The site on this thioredoxin family protein poses a mixed chemical problem: a binder must cover exposed aromatic rings, satisfy polar loop backbones and accommodate several lysines, all with one small surface.

Target sequence: MKKSFLITLIIIGGIVTAYAQDAAPKIYNPAADAKADVKAAVSKAEKEGKHVMLQIGGNWCGWCLRFNKMVTEDKQLDSTLNANYVIYHLNYSKENKNEAVLAGLGYPQRFGFPVFVILDGKGNRLHTQNSAYLEQDKSYSKEKVMEFFKQWSPKALDPKSYTGK

Starting minibinder, 65 residues: NEEEIEEYMKENGTDEYTEEEKEELKEYLKEKLKGGDYSYSTMKILSNQFFELLLERRDEEEEEQ

Predicted complex (target, then binder):
């Protein structure tokens, strides 16, 4: 039988203020139907005029958890991220490697973890970001992460942003 | 040096690893970094490689059962 952890409700997209639950919420869910979840994220992004950011990794991955902590706890990063993207934590782990889903995304795992895939509101893959380019010293550069968020935003790819002098 | 590996493990040896696996990862890092640069970037690459080795070991064990 597959190893399954209890599904812990994870409140994504903001600071989790409800620590009254059991164990600390896990960011990645190995039991999730990632194909269905990506489709739902794309649909939500279209409705809200956003892109999708797939944050690919696992609960085993300290650098993945560090990225999430940084971008949810820094107010500027959190605001920019949620204004432009529907975020989905796409699992890669011992329990579920999501191989078919990752193949459909162009094998982003070839970069190691975390790796970020940007989709538009129609599900087209716009970009795959190697997290090495966002690193600074022992963590991530806030400046480089902010630039990454802005570079693939809907506004950044809208021709209207480039009209006029 | 080993002190940087210990610091790295405090932040990156998550609870998804068993205690035995954390020791294996630490030893993997010590072996691969011998005489080299102890940067966190390099340790990240090595940790991802170590995780793939764990997945391969698990797959092999499942095939033998």
């Amino acid at each position: 039988m597959k190893k399954s952890f209890l599904i812990t409700l994870i409140i994504i997209g903001g600071i989790v203020t409800a620590y009254a639950q059991d164990a600390a919420p896990k960011i990645y869910n190995p039991a999730a139907d990632a194909k269905a979840d990506v489709k739902a994220a794309v649909s939500k992004a279209e409705k809200e005029g956003k892109h999708v950011m797939l944050q690919i990794g696992g609960n085993w991955c300290g650098w993945c958890l560090r990225f999430n902590k940084m971008v949810t706890e820094d107010k500027q990063l959190d605001s920019t991220l949620n204004a432009n993207y529907v975020i989905y934590h796409l699992n890669y782990s011992k329990e579920n490697k999501n191989e078919a889903v990752l193949a459909g995304l162009g094998y982003p795992q070839r970069f190691g973890f975390p790796v970020f895939v940007i989709l538009d509101g129609k599900g087209n893959r716009l970009h795959t970001q190697n997290s090495a380019y966002l690193e600074q010293d022992k963590s991530y550069s806030k400046e480089k992460v902010m630039e990454f968020f802005k570079q693939w935003s809907p506004k950044a790819l809208d021709p209207k942003s480039y009209t006029g002098k | 040096n080993e002190e940087e590996i210990e610091e790295y493990m405090k932040e990156n040896g998550t609870d998804e690893y068993t205690e035995e696996e954390k020791e294996e990862l630490k030893e993997y890092l010590k072996e691969k970094l011998k005489g080299g640069d102890y940067s966190y970037s390099t340790m990240k690459i090595l940790s991802n490689q170590f995780f793939e080795l764990l997945l391969e070991r698990r797959d092999e064990e499942e095939e033998e059962q």

All structures and outcomes described here were computed, not measured. Each mutant was built on, and compared with, the best design so far, called the reference.

## Mutant 1: E52F

Glu52, in the binder's third helix, lay against target Tyr92 and hydrogen-bonded to it. Carrying E52F, the binder was predicted to bind far worse than the reference. No reliable complex emerged. Phenylalanine can pack against tyrosine but cannot replace that hydrogen bond, a plausible cause of the loss.

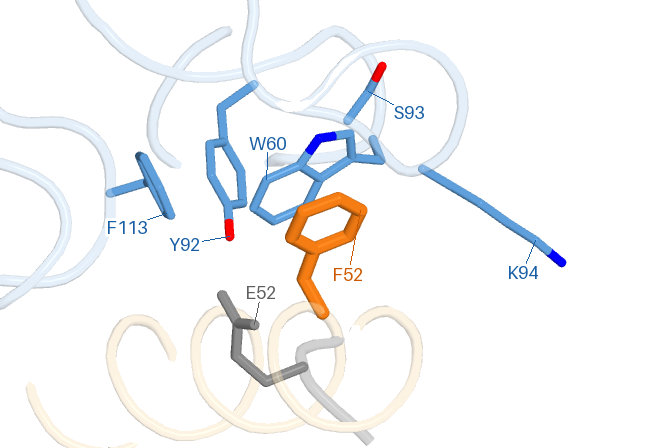
E52F, with the old side chain gray, the new one orange, and target Trp60, Tyr92, Ser93, Lys94 and Phe113 blue. Throughout, dashed lines are the polar contacts of just the one model drawn; the description keeps to bonds found in a majority of the models.

## Mutant 2: N48D

Binder Asn48, in the same helix, hydrogen-bonded to the backbone of target Phe113. Following N48D, predicted binding was severely impaired, and the binder's placement became uncertain. Aspartate has nearly the shape of asparagine, but adds a charge and lacks the amide donor that this backbone probably needed.

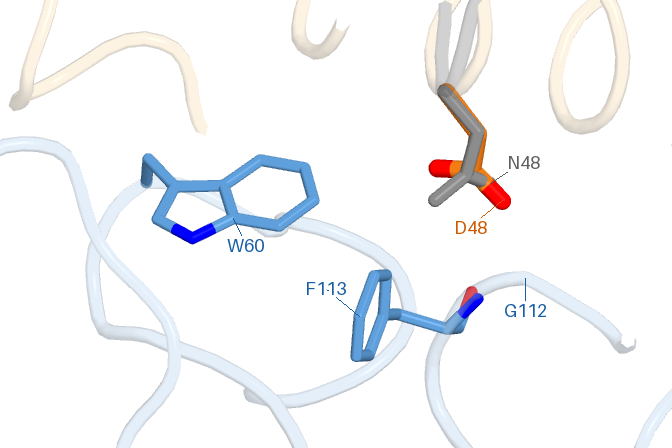
N48D overlaid on the reference pose, beside target Trp60, Gly112 and Phe113.

## Mutant 3: L55V/D59E

Farther along that helix, Leu55 rested against target Tyr92, Lys94 and Lys97, while binder Asp59 formed a salt bridge with that last lysine. The computed effect of L55V/D59E was strongly unfavorable, leaving no dependable pose. Valine is shorter than leucine and less suited to helices, and glutamate shifts the charge outward. Either substitution could have been responsible.

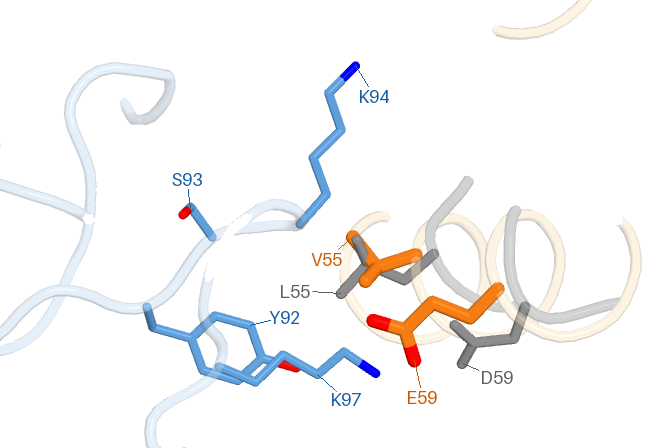
L55V/D59E with target Tyr92, Ser93, Lys94 and Lys97.

## Mutant 4: N48D/F51Y

This mutant combined the earlier Asn48 substitution with one at Phe51, whose ring contacted target Trp60, Tyr92, Ser93 and Lys94. N48D/F51Y sharply lowered predicted affinity, and no trustworthy arrangement was found. Because N48D alone had done likewise, the result said little about tyrosine.

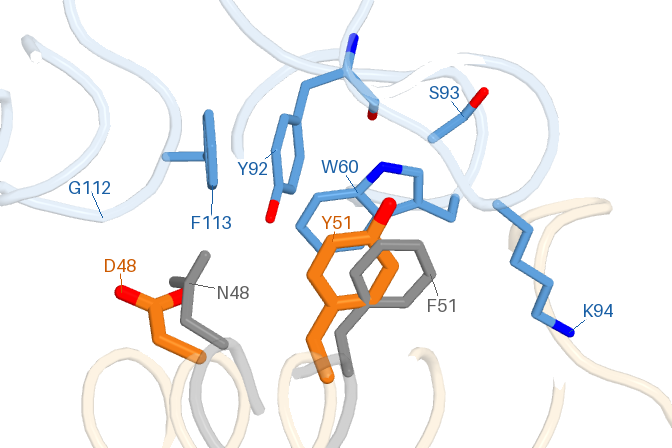
N48D/F51Y overlaid on the reference pose, near target Trp60, Tyr92, Lys94 and Phe113.

## Mutant 5: Y17F/Y40W

Binder Tyr17, in a loop, only grazed target Trp60, while Tyr40, in the third helix, leaned on target Trp63 and Lys138. Carrying Y17F/Y40W, the binder was predicted to bind better, and it became the reference.

Phe17 now packed against target Trp60, and Trp40 kept both of its predecessor's partners. In the first helix, Glu4 gained a salt bridge to target Lys138, Tyr8 packing with target Trp63, and Glu11 a backbone hydrogen bond to target Arg66. Binder Thr14 lost its bond to target Asn59. Better coverage of the two target tryptophans may explain the gain, though neither substitution was tested alone.

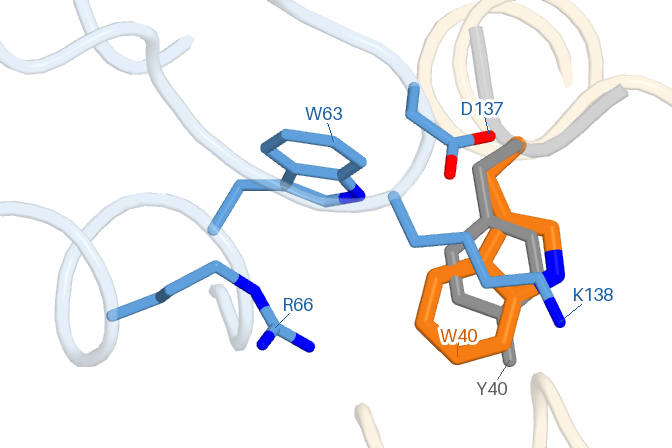
Y40W with target Trp63, Arg66, Asp137 and Lys138.

## Mutant 6: W40I/K44Y

Binder Trp40 and Lys44 both touched target Trp63, and the lysine also hydrogen-bonded to target Ser131 and paired with Glu135. Following W40I/K44Y, modelled binding deteriorated greatly, with no well-defined complex. The pair removed a broad ring and a complementary charge, and either loss may have mattered.

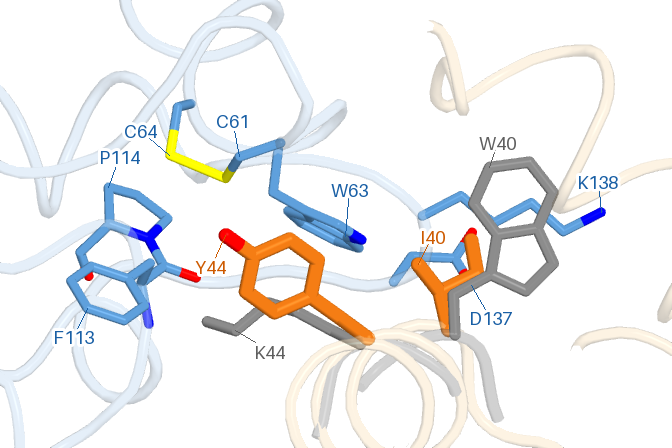
W40I/K44Y overlaid on the reference pose, near target Trp63, Phe113, Pro114 and Lys138.

## Mutant 7: E11F/L55D

The backbone of binder Glu11 hydrogen-bonded to target Arg66, and Leu55 covered target Tyr92, Lys94 and Lys97. The predicted effect of E11F/L55D was highly unfavorable, and the contacts could not be established. Aspartate might seem suited to lysines, but their hydrocarbon stems probably preferred leucine. Removing an acid near the arginine may also have hurt.

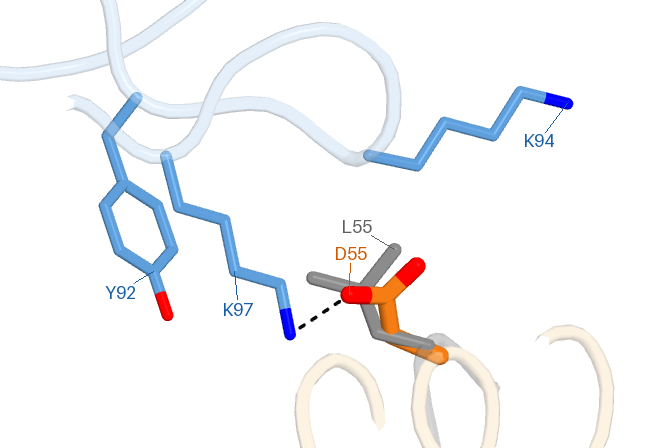
L55D with target Tyr92, Lys94 and Lys97.

## Mutant 8: E16I/D59T

Binder loop residue Glu16 paired with target Lys26 and touched Asn59 and Trp60, although it lay near the target's like-charged Glu95. Binder Asp59 paired with target Lys97. E16I/D59T greatly reduced expected affinity, and the binder found no clear position. Losing both salt bridges likely outweighed any relief of repulsion.

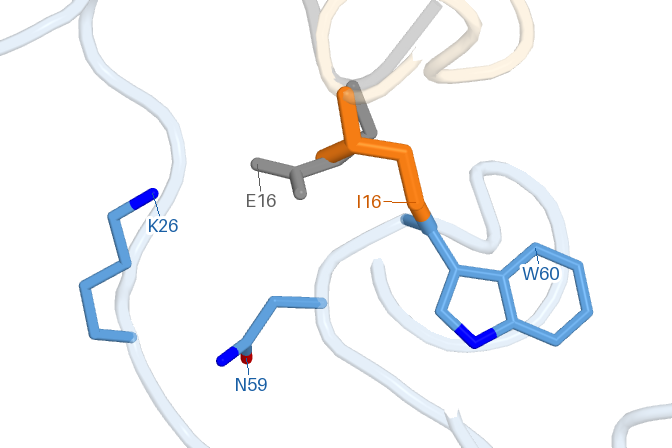
E16I with target Lys26, Asn59 and Trp60.

## Mutant 9: E7Y/W40Y

Glu7, in the binder's first helix, formed a salt bridge with target Lys138, which binder Trp40 also contacted. Carrying E7Y/W40Y, the binder was predicted to bind far more weakly. Its pose was unreliable. The starting design had accommodated Tyr40, which casts suspicion on the lost salt bridge without isolating it.

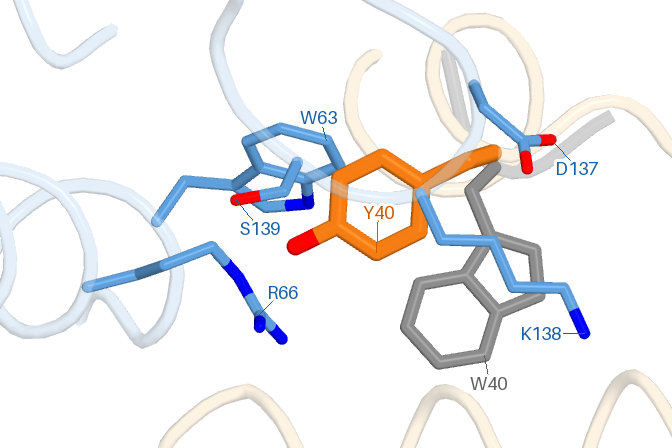
W40Y overlaid on the reference pose, near target Trp63, Arg66 and Lys138.

## Mutant 10: E16F/L55Y

Aromatic rings replaced binder Glu16, the partner of target Lys26, and Leu55, which lay against target Tyr92. Following E16F/L55Y, computed binding fell steeply, and no convincing complex remained. Phenylalanine gave up a charge pair, while tyrosine may have been too bulky for the leucine's place.

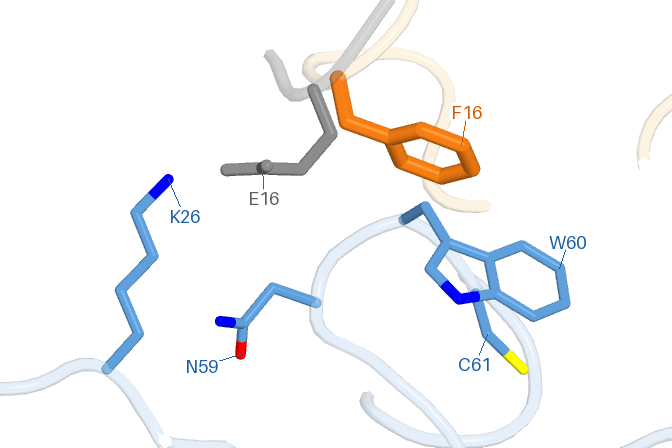
E16F overlaid on the reference pose, beside target Lys26, Asn59, Trp60 and Cys61.

## Mutant 11: F17V/E52F

Binder Phe17 contacted target Trp60, and Glu52 still hydrogen-bonded to target Tyr92. The modelled effect of F17V/E52F was strongly unfavorable.

This time the contacts could be read. Val17 still touched target Trp60, and Phe52 met target Tyr92 and Phe113, while binder Asn48 lost its packing against the latter. Polar contacts appeared elsewhere, including a salt bridge from binder Glu21 to target Lys94, but did not compensate. As with E52F alone, the missing hydrogen bond was a likely contributor.

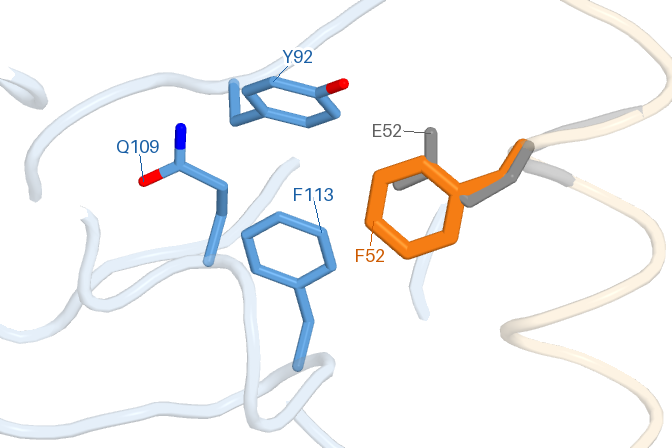
E52F with the earlier binder overlaid on the new pose, beside target Tyr92, Gln109 and Phe113.

## Mutant 12: G13I/F51Y

Binder Gly13, in a loop, made no lasting target contact, and Phe51 lay against target Trp60, Tyr92 and Ser93. G13I/F51Y raised predicted affinity, and both substitutions entered the reference.

Tyr51 no longer packed against target Tyr92 but kept its other partners and hydrogen-bonded to the backbone of target Lys94. Ile13 made no steady contact, yet its neighbors changed partners. Binder Asn12 and Thr14 gained bonds to the backbones of target Gly62 and Asn59, respectively, while links from binder Glu11, Thr14 and Asp15 to target Arg66, Trp60 and Lys26 disappeared. The new hydroxyl, a less flexible loop, or both could have helped.

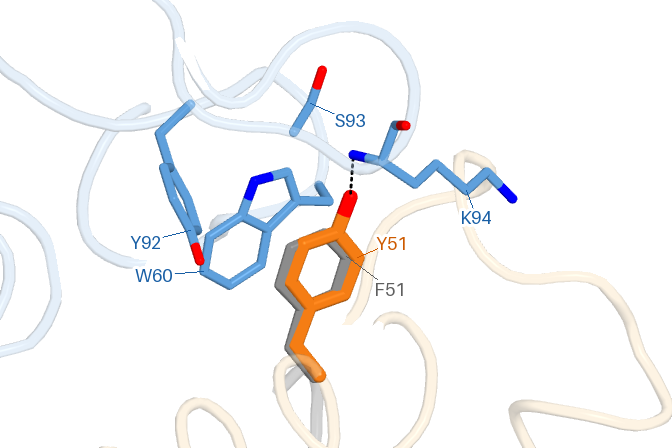
F51Y with target Trp60, Tyr92, Ser93 and Lys94.

## Mutant 13: E4A/T14W

Binder Glu4 paired with target Lys138, and Thr14 bonded to the backbone of target Asn59. Carrying E4A/T14W, the binder was expected to bind much worse and could not be placed reliably. Alanine removed a charge, and tryptophan may have crowded a loop where a small hydroxyl had fitted.

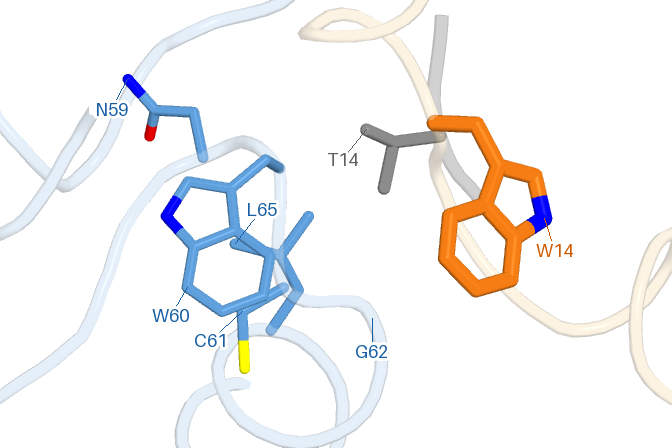
T14W overlaid on the reference pose, near target Asn59, Trp60, Gly62 and Leu65.

## Mutant 14: W40V/Y51N

Binder Trp40 covered target Trp63 and Lys138, while Tyr51 engaged target Trp60, Ser93 and Lys94. Following W40V/Y51N, predicted binding was badly impaired, without a settled pose. Shrinking both side chains probably left the target tryptophans poorly covered.

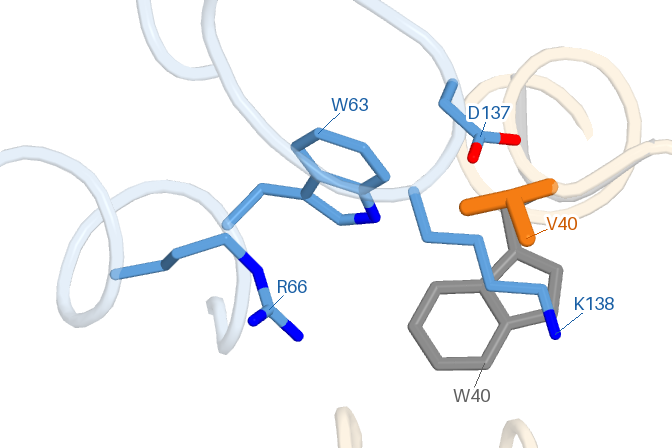
W40V overlaid on the reference pose, beside target Trp63, Arg66, Asp137 and Lys138.

## Mutant 15: R58W

Arg58, late in the binder's third helix, lay along target Lys94 and hydrogen-bonded to its backbone. The predicted effect of R58W was roughly neutral, so the reference stayed. Trp58 scarcely reached the lysine. Relief of repulsion between positive charges may have offset the lost contacts.

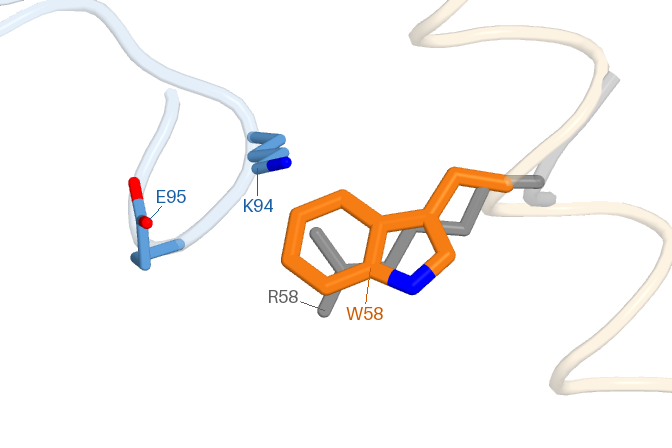
R58W with target Lys94 and Glu95.

## Mutant 16: R58Q

Glutamine next replaced the same arginine beside target Lys94. R58Q raised computed affinity and was kept. Gln58 preserved both the packing and the backbone bond, and the target lysine gained a salt bridge with binder Glu21 and packing with binder Tyr51 and Leu54. Both replacements removed a positive charge, but only glutamine retained the contacts, which plausibly explains the difference.

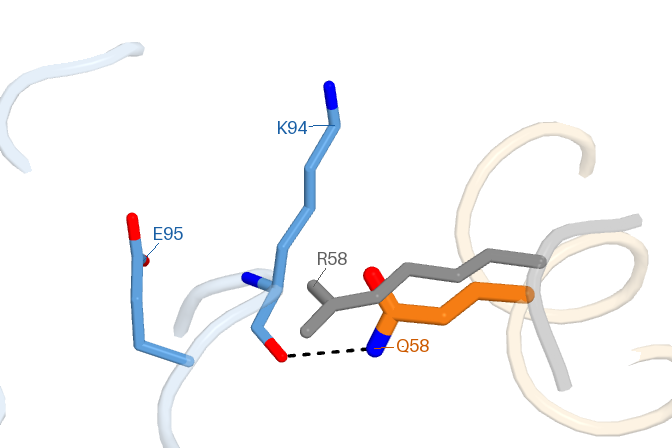
R58Q with target Lys94 and Glu95.

## What the target wants

The best design carried G13I/Y17F/Y40W/F51Y/R58Q. It was predicted to bind far better than the start, with a confidently modelled interface.

Final sequence: NEEEIEEYMKENITDEFTEEEKEELKEYLKEKLKGGDYSWSTMKILSNQFYELLLERQDEEEEEQ

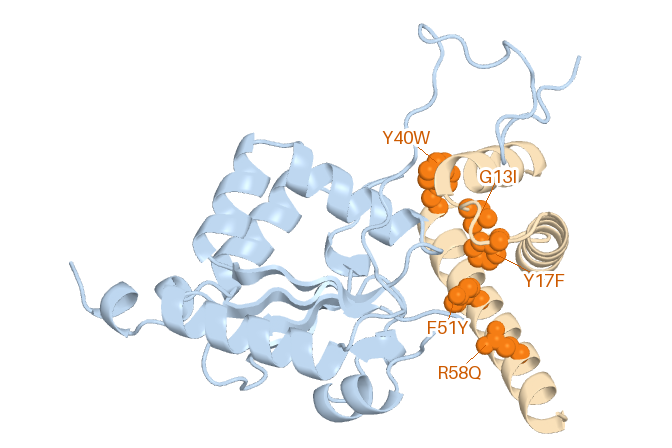
The final complex, with the target pale blue, the binder pale orange and side chains that differ from the start as orange spheres.

The predictions favor aromatic cover for the target's tryptophans: binder Phe17 and Tyr51 against Trp60, and binder Trp40 against Trp63. These residues, like Ile13, arrived in pairs, so their individual worth is uncertain. Binder Leu55 supplies aliphatic packing against target Tyr92 and the adjacent lysines.

Around that core, the predictions favor neutral amides at binder positions 48 and 58 for the backbones of target Phe113 and Lys94, glutamate at 52 for target Tyr92, and a small hydroxyl at 14. They also favor keeping complementary charges: binder Glu4 and Glu7 for target Lys138, Glu16 for Lys26, Glu21 for Lys94, Asp59 for Lys97, and Lys44 for Glu135.

The clearest things to avoid are aspartate at 48 and phenylalanine at 52. The results also argue against a positive charge beside target Lys94 and, less directly, against shrinking the core or trading salt bridges for hydrophobic bulk.